Mutating an antibody Fv against a bacterial zinc-finger domain-containing protein

The target is a bacterial zinc-finger domain-containing protein, or possibly one domain of it: MQIPIDKLKTMVRGVARTQEKEYSCDDVYQLLDEFTEAVAQGKDVAKLMPLVQQHLEMCPDCREEFEALLRVVRAAQPGA

The starting Fv, with heavy chain (HC) and light chain (LC) each numbered sequentially: VH: QVQLVQSGAEVKKPGASVKVSCKAFGYTFNYDGMHWVRQAPGQGLEWVGWIFPYNGDTRYAQKFQGRVTMTRDTSISTAYMELSRLRSDDTAVYYCARRNILDIDDPDSWGQGTMVTVSS VL: DIQMTQSPSSVSASVGDRVTIACQASQYSRNSHNWYQQRPGKAPQLLIYKNEPANSGVPSRFSGSGSGTDFTLTINSLQPEDFATYYCQQEYGTSWTFGGGTKLEIK

The predicted pose of the binder on its target:
């Protein structure tokens, strides 16, 4: 399953427009599936969603959730 | 190849400040956090702090709060750590280190270290 | 504040020996069970991440084990290049905490 590029661009731009210094866990939770899918596809999502990246460095719970989800997403990929 | 290259050794007197630089190569500097860790001669590793280069956000170990300032210049992919009001027990090798949380096969890169000696 | 108690502080051992280094954290962290190797005059290198080899270059003789706040590093057949100092480590958010280190010396 692939994340549509237009949806990803819209999400990143919407997140950037909030102008929040840091994201809460709830903010990141809304984006984590799509962030993780894009990472699994080899996209440079830290550049596209820097505040999600920052939160994952700051929050142990969200980081563990990301790592678990990434493992699941990669196992489900064709040919991967 | 990811590489972190640090500025050269420094000798300072007590009460002075020191600013150590760490230039990044081989990855996009802006979007990975940078840690600073020090090691006094013959001693263990001590975390100093972290900076996120994209927006300059920082976190410092409580021991250094009020004496350390971490900054960066994204145009030259360089992180800085400045430690003020130096005292002899600040004598240490200071390392910059990057943890890549997105690539578990290449998770860790360290600079070569910068020796800071504080003596009267 | 998280404290990490690492033991022993030093070990004298021979090539081919099995060595176990223990670490106890005062509080659990999800990003724990990590180990660094530091050779003299070099920067530390991450060896074990969450009880697993940090990368494909880590020799199979290195293994991490344990759960919660108590964990160990085992080296099953020491090689000459393994004589170094080892540090346990855990992370909580951006914060890193290191154990006091174990210096592994040749007997």
């Amino acid at each position: 399953m692939q994340i549509p590029i237009d949806k990803l661009k819209t999400m990143v731009r919407g997140v950037a427009r909030t102008q929040e210094k840091e994201y809460s866990c709830d903010d990141v939770y809304q984006l984590l599936d799509e962030f993780t899918e894009a990472v699994a596809q080899g996209k440079d999502v830290a550049k596209l969603m820097p505040l999600v990246q920052q939160h994952l460095e700051m929050c142990p719970d969200c980081r563990e959730e990301f790592e678990a989800l990434l493992r699941v997403v990669r196992a489900a990929q064709p040919g991967a | 190849q990811v590489q972190l290259v640090q500025s050269g050794a420094e000798v300072k007197k007590p009460g002075a400040s020191v600013k150590v630089s760490c230039k990044a190569f081989g990855y996009t500097f802006n979007y990975d956090g940078m840690h600073w860790v020090r090691q006094a001669p013959g001693q263990g590793l001590e975390w100093v702090g972290w900076i996120f280069p994209y927006n300059g956000d920082t976190r410092y170990a409580q021991k250094f709060q009020g004496r350390v300032t971490m900054t960066r210049d994204t145009s030259i992919s360089t992180a800085y750590m400045e430690l003020s009001r130096l005292r002899s027990d600040d004598t240490a090798v200071y390392y910059c280190a990057r943890r890549n949380i997105l690539d578990i096969d290449d998770p860790d890169s360290w600079g070569q270290g910068t020796m800071v000696t504080v003596s009267s | 504040d998280i404290q990490m108690t690492q033991s022993p502080s030093s070990v004298s051992a021979s090539v081919g020996d099995r060595v176990t280094i223990a670490c106890q954290a005062s509080q659990y962290s999800r990003n724990s069970h990590n180990w660094y190797q530091q050779r003299p005059g070099k920067a530390p290198q991450l060896l074990i991440y969450k009880n697993e080899p940090a990368n494909s270059g880590v020799p199979s003789r290195f293994s991490g084990s344990g759960s919660g706040t108590d964990f160990t590093l085992t080296i099953n057949s020491l090689q000459p290049e393994d004589f170094a100092t080892y540090y346990c480590q855990q992370e909580y958010g951006t914060s890193w905490t290191f154990g006091g280190g174990t210096k592994l010396e040749i007997k």

All structures and effects on binding described here are computed, and none has been measured in an experiment.

Does HC W50Q/LC T94I make the Fv a less effective binder in the model? HC Trp50 lies against target Gln54 and Met58 and hydrogen-bonds to Glu57, while LC Thr94 touches Met58 and shares a backbone hydrogen bond with Glu57. Yes, far less effective, so the starting design remains the baseline. No reliable bound arrangement emerges. Losing the indole, which supplies both surface and a hydrogen bond, is a plausible cause, but the two mutations cannot be separated.

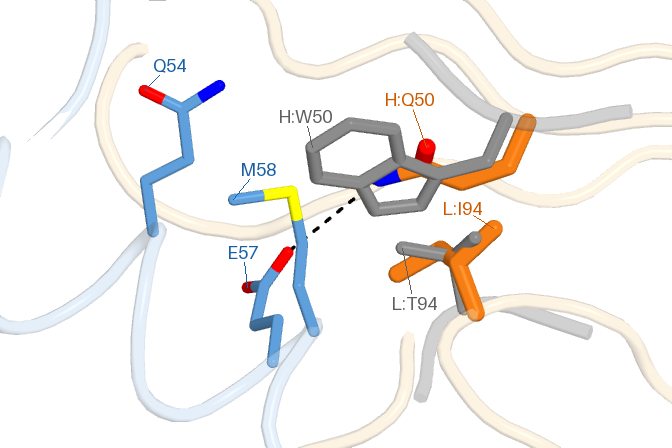
HC W50Q/LC T94I, with old side chains in gray, new ones in orange, and target Gln54, Glu57 and Met58 in blue. Dashes in these pictures mark polar contacts in a single prediction; a bond that most other predictions lack is treated as absent in the text.

HC Phe52 nestles among target Pro50, Gln53, Gln54 and Glu57. Is the predicted effect of HC F52N on affinity positive, negative, or null? Strongly negative. The Fv can no longer be placed with confidence, probably because a small amide cannot cover this stretch of helix as the ring does.

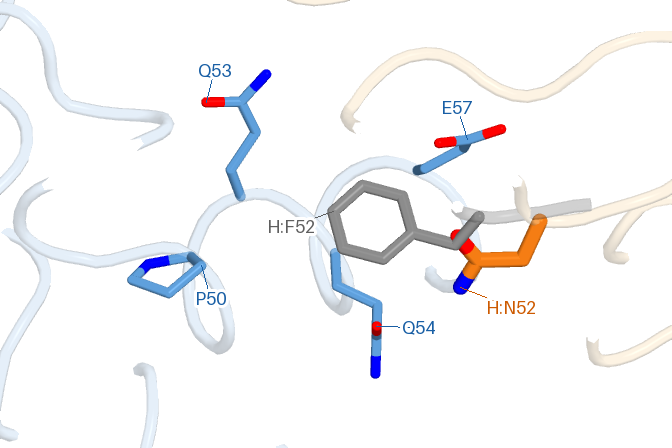
HC F52N beside target Pro50, Gln53, Gln54 and Glu57.

HC Asp57 hydrogen-bonds to target Gln54 and sits near the similarly charged Glu22. Is HC D57N expected to harm binding? No, it is predicted to help, and it joins the baseline. HC Asn57 hydrogen-bonds to Glu22. Exchanging an acid for an amide of similar size likely turns a repulsion into a favorable contact.

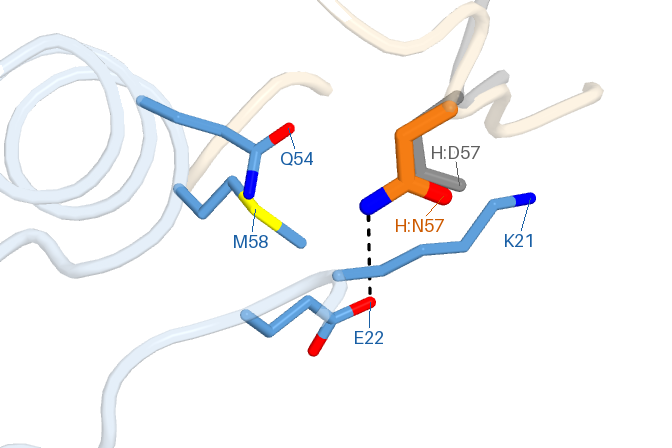
HC D57N beside target Lys21, Glu22, Gln54 and Met58.

HC Tyr54, in CDR-H2, rests on target Pro50. Does HC Y54L represent an improvement in predicted binding? No, a large regression. Leucine still touches Pro50, so the contacts alone do not explain the loss. Aromatic faces often stack well against proline, and a branched side chain may be a poor substitute.

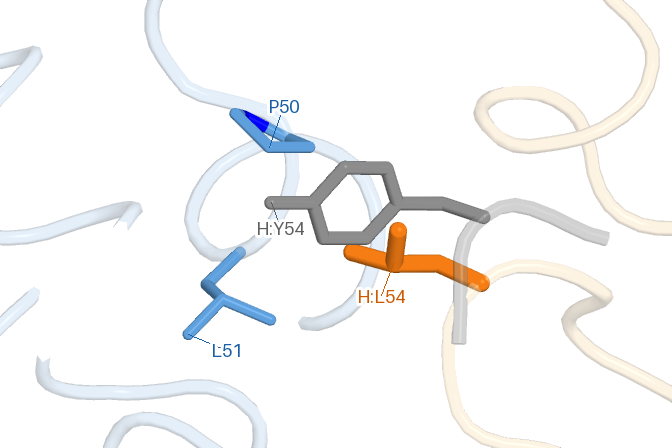
HC Y54L beside target Pro50 and Leu51.

The framework residue LC Tyr49 hydrogen-bonds to target Arg63 and Glu67. Is LC Y49F expected to keep, gain or lose binding? It is expected to keep it, and the baseline stands. Phenylalanine only grazes Arg63, and HC Arg99 is no longer near that like charge. Either the hydroxyl contributes little or reduced repulsion offsets its loss.

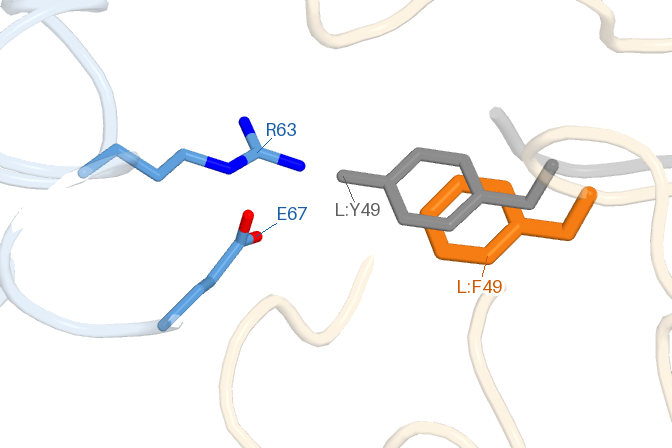
LC Y49F beside target Arg63 and Glu67.

LC Gly93, in CDR-L3, lightly brushes target Glu57, Met58 and Pro60. Does LC G93N render the Fv less effective in modeled binding? Yes, less effective. Asparagine makes only faint contact with Met58 and Pro60, while LC Asn31 gains contact with Pro60 and LC Thr94 loses its hold on Met58. The added side chain may disturb the loop for little return.

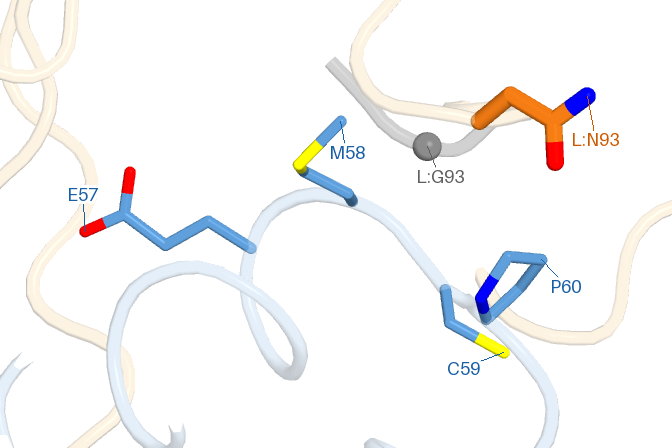
LC G93N beside target Glu57, Met58, Cys59 and Pro60.

HC Asp32 hydrogen-bonds to target Gln53 and lies near the acidic Glu57, and LC Glu91 forms a salt bridge with target Arg63. Is the computed effect of HC D32H/LC E91D on affinity positive, negative, or null? Positive, and both mutations enter the baseline. The histidine just skims target Ala46, Gln53 and Glu57, and the shorter LC Asp91 keeps the salt bridge. Relief of repulsion near Glu57 is a reasonable explanation, though neither mutation is tested alone.

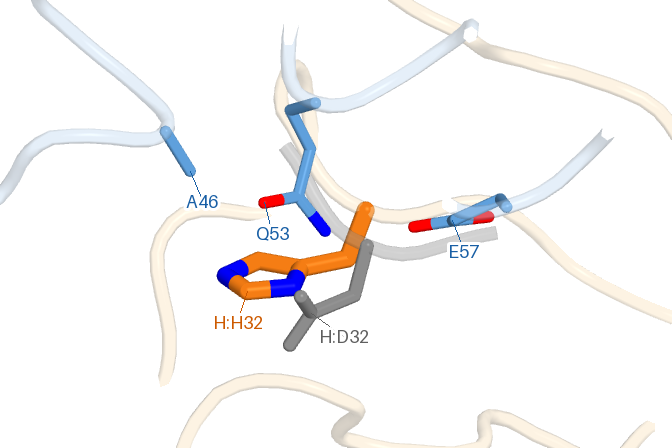
HC D32H beside target Ala46, Gln53 and Glu57.

Is HC F52G, which removes the ring lying against target Pro50, Gln53, Gln54 and Glu57, predicted to harm binding? Yes, severely. Glycine makes no lasting contact, and HC Trp50 loses its packing against Gln54. HC Tyr31 leaves target Lys47 and Pro50, gaining hydrogen bonds to Asp44 and Gln53. Together with the asparagine result, this suggests that the ring both covers the helix and keeps its neighbors seated.

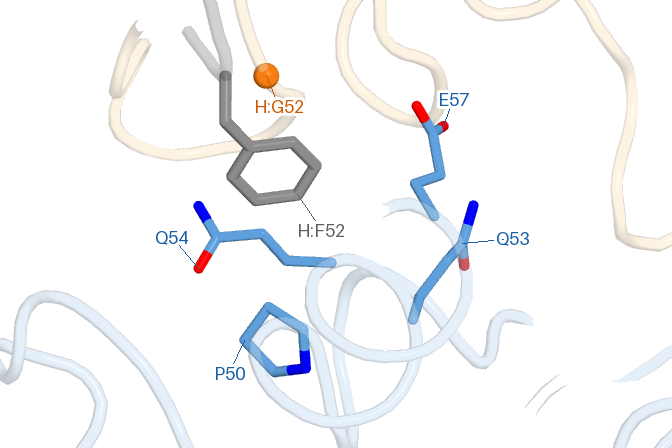
HC F52G beside target Pro50, Gln53, Gln54 and Glu57.

HC Gly33 hydrogen-bonds through its backbone to target Glu57, and LC Gly93 lies at the fringe of target Glu57, Met58, Pro60 and Arg63. Does HC G33E/LC G93A improve predicted binding? No, it is a major regression. The model finds no dependable complex. A new acid beside Glu57 could bring both crowding and repulsion, although the alanine may share the blame.

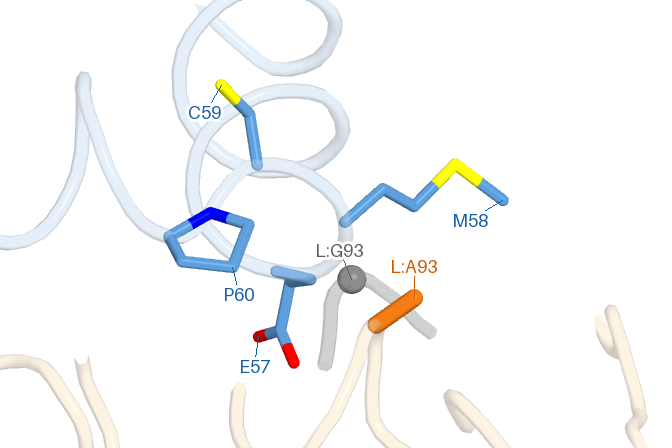
LC G93A beside target Glu57, Met58, Cys59 and Pro60.

LC Gly93 still makes those glancing contacts, and its neighbor LC Thr94 leans on target Met58. Should we expect LC G93S/T94L to keep, gain or lose binding? A gain is predicted, and the pair is carried into the baseline. Serine brushes target Pro60 and Arg63, and leucine stays against Met58. LC Tyr92 gains packing with target Pro60 and Glu64 and a backbone hydrogen bond to Arg63, while LC Asp91 loses its salt bridge and HC Ile101 leaves target Gln53. The benefit may come from a resettling of CDR-L3, which cannot be assigned to either mutation.

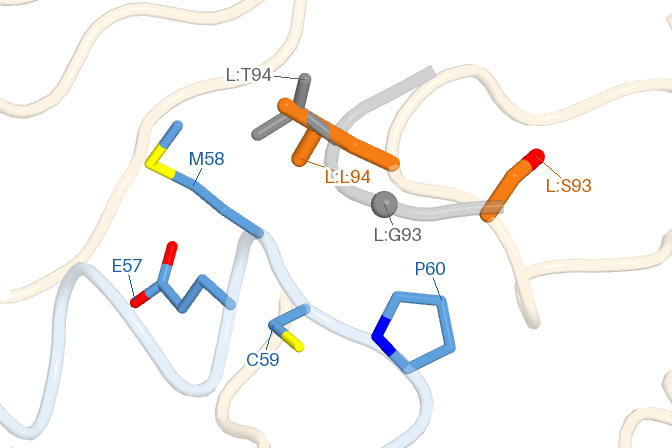
LC G93S/T94L beside target Glu57, Met58, Cys59 and Pro60.

LC Leu94 now sits against target Met58. Is LC L94N predicted to make the Fv less effective at binding? No, about equally effective, and leucine stays. Asparagine forms a backbone-to-backbone hydrogen bond with Met58, which also gains contact with HC Trp47. Among other shifts, LC Arg30 loses its salt bridge to target Glu64. The gains and losses appear to cancel.

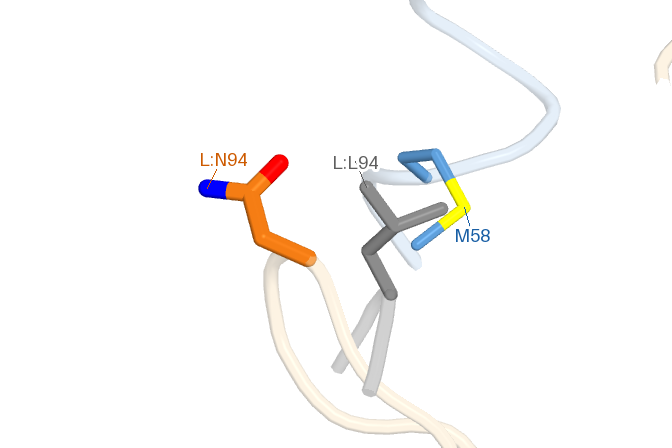
LC L94N beside target Met58, with the old binder superimposed on the new pose.

HC Leu102, in CDR-H3, tucks against target Phe35, Gln53 and Phe66. Is the modeled effect of HC L102M on affinity positive, negative, or null? Negative. Methionine keeps both phenylalanine contacts and trades Gln53 for Val39. Branched leucine may fit this largely hydrophobic patch better, and the more flexible methionine may cost more to hold still.

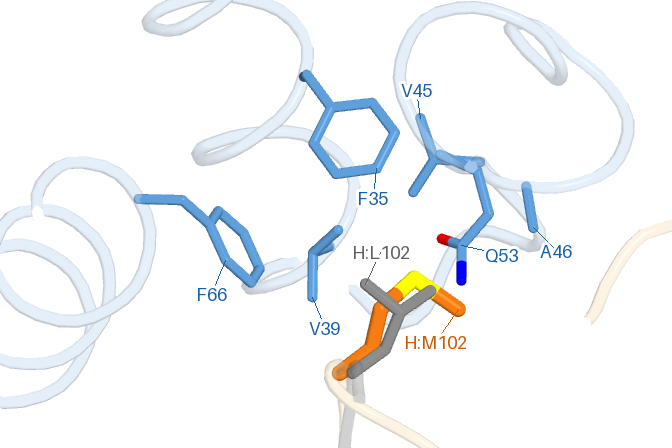
HC L102M beside target Phe35, Val39, Gln53 and Phe66.

HC Phe52 covers target Pro50, Gln53, Gln54 and Glu57, and HC Tyr54 meets target Pro50 and Leu51. Is HC F52W/Y54R expected to be harmful to binding? Yes, very harmful. Tryptophan adds a hydrogen bond to Gln54 but leaves Pro50, and arginine keeps Pro50 but not Leu51. HC Tyr31 also loses Pro50, and HC Trp50 loses Gln54. The aromatic cluster around the proline seems to come apart, through either mutation or both.

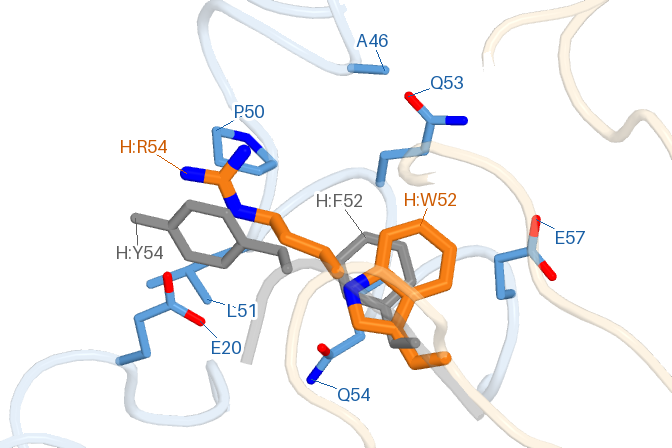
HC F52W/Y54R beside target Pro50, Leu51, Gln53, Gln54 and Glu57.

HC Trp50 spans target Gln54 and Met58 and donates a hydrogen bond to Glu57. Does HC W50R represent an improvement in computed binding? No, a steep regression, with no trustworthy placement of the Fv. Arginine could in principle pair with Glu57, but this result and the earlier glutamine variant suggest that the site needs the broad, rigid indole.

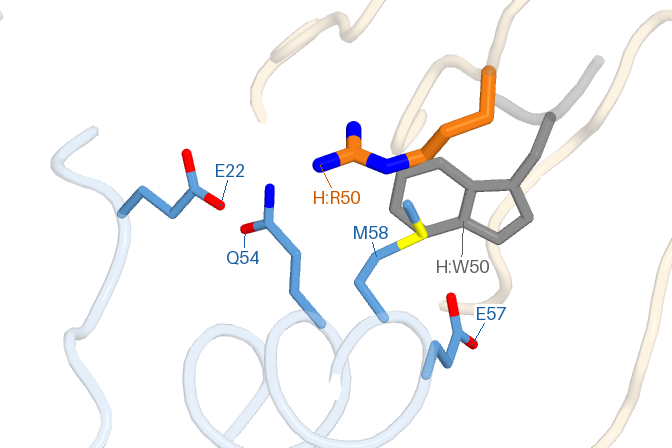
HC W50R beside target Glu22, Gln54, Glu57 and Met58.

Is LC L94Q, which replaces the leucine resting on target Met58, expected to keep, gain or lose binding? It is predicted to keep it, leaving the baseline unchanged. Like asparagine, glutamine bonds backbone to backbone with Met58. LC Tyr92 loses contacts with target Pro60, Arg63 and Glu64, while LC Asn31, LC Lys50 and HC Ile101 gain packing. The position seems tolerant because the surrounding loops can compensate.

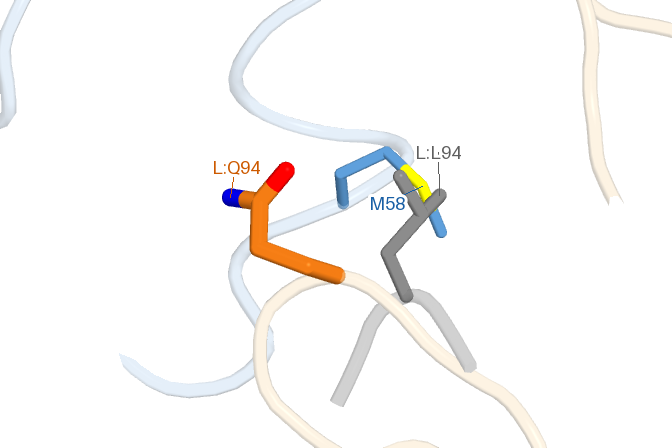
LC L94Q beside target Met58, with the old binder superimposed on the new pose.

HC Asn30, in CDR-H1, has no consistent contact with the target. Does HC N30T make the Fv less effective in predicted binding? No, about equally effective, and it is not adopted. Threonine does not engage the target either, which probably explains the indifference.

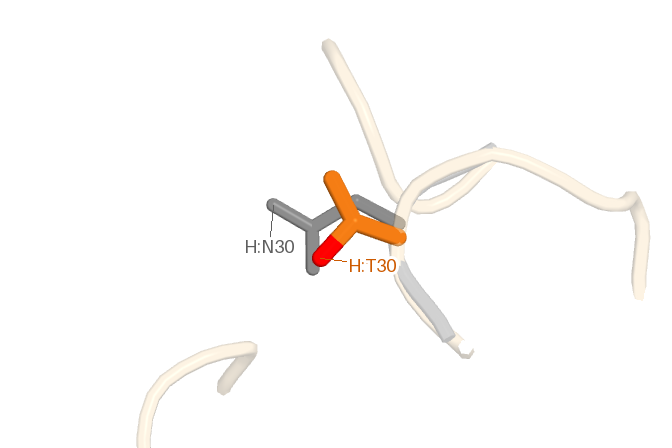
HC N30T, with no target residue near enough to draw.

HC Tyr31 lies along target Ala46, Lys47 and Pro50, and HC Tyr54 touches target Pro50 and Leu51. Is the predicted effect of HC Y31W/Y54F on affinity positive, negative, or null? Negative. Tryptophan keeps the same partners, while phenylalanine retains Pro50 and exchanges Leu51 for target Thr18. These contacts offer no clear cause, and either the larger ring or the missing hydroxyls could matter.

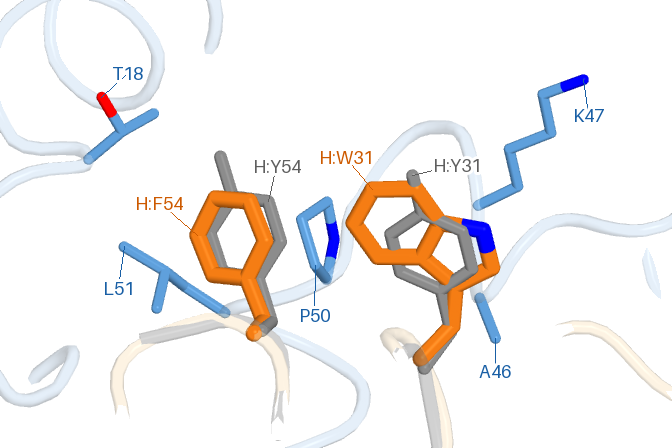
HC Y31W/Y54F beside target Thr18, Ala46, Lys47, Pro50 and Leu51.

HC Asn57 hydrogen-bonds to target Glu22 and the backbone of Lys21, and HC Leu102 meets target Phe35, Gln53 and Phe66. Is HC N57Y/L102F predicted to harm binding? Yes, greatly. Tyrosine keeps the Glu22 bond and spreads over target Lys21, Gln54 and Met58, but loses the backbone bond. Phenylalanine adds target Val39 and a backbone hydrogen bond to Arg74, while LC Tyr92 loses target Glu64. The added contacts do not account for the outcome, though one or both bulky rings may strain the fit.

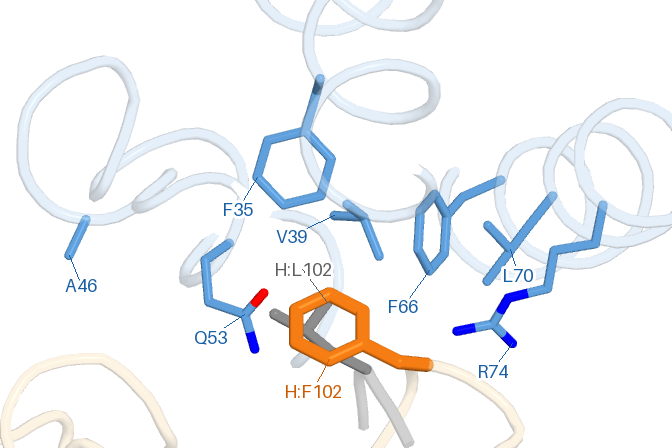
HC L102F beside target Phe35, Val39, Gln53, Phe66 and Arg74.

The best design carries HC D32H/D57N and LC E91D/G93S/T94L, and it is predicted to bind far better than the start, with a confidently modeled interface: VH: QVQLVQSGAEVKKPGASVKVSCKAFGYTFNYHGMHWVRQAPGQGLEWVGWIFPYNGNTRYAQKFQGRVTMTRDTSISTAYMELSRLRSDDTAVYYCARRNILDIDDPDSWGQGTMVTVSS VL: DIQMTQSPSSVSASVGDRVTIACQASQYSRNSHNWYQQRPGKAPQLLIYKNEPANSGVPSRFSGSGSGTDFTLTINSLQPEDFATYYCQQDYSLSWTFGGGTKLEIK

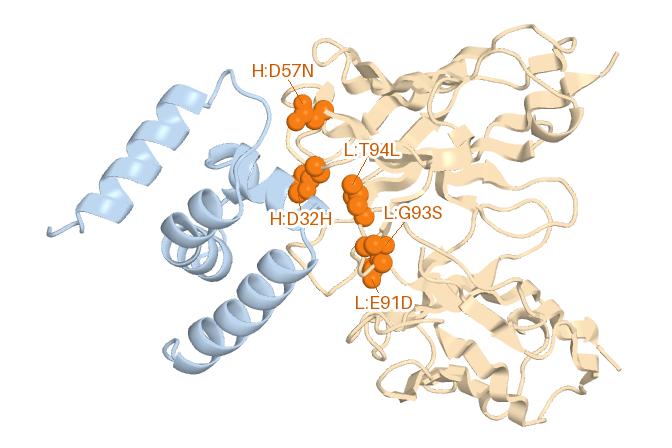
The final complex, with the target in pale blue, the binder in pale orange, and side chains that differ from the start as orange spheres.

The predictions favor a binder that lays aromatic side chains along the target's helical surface from Pro50 to Met58. HC Trp50, Phe52 and Tyr54 carry this region, with HC Tyr31 alongside, and every variant that alters them fares worse, even with other aromatics. At the patch formed by target Phe35 and Phe66, they favor leucine at HC 102. Near target Glu22 they prefer a neutral hydrogen-bonding residue, HC Asn57, to an acid. The paired trials suggest avoiding acids near target Glu57 too, with histidine at HC 32 and glycine at HC 33.

Complementary charges complete the modeled interface, although they are not tested by mutation: HC Arg59, LC Arg30 and LC Lys50 pair with target Glu22, Glu64 and Glu67, respectively. In CDR-L3, the favored combination of LC Asp91, Ser93 and Leu94 has LC Tyr92 against target Pro60 and Glu64. There is room for asparagine or glutamine at LC 94, phenylalanine at LC 49 and threonine at HC 30. The predictions discourage asparagine at LC 93, trading the central rings for small or charged residues, and adding bulk merely to make more contacts.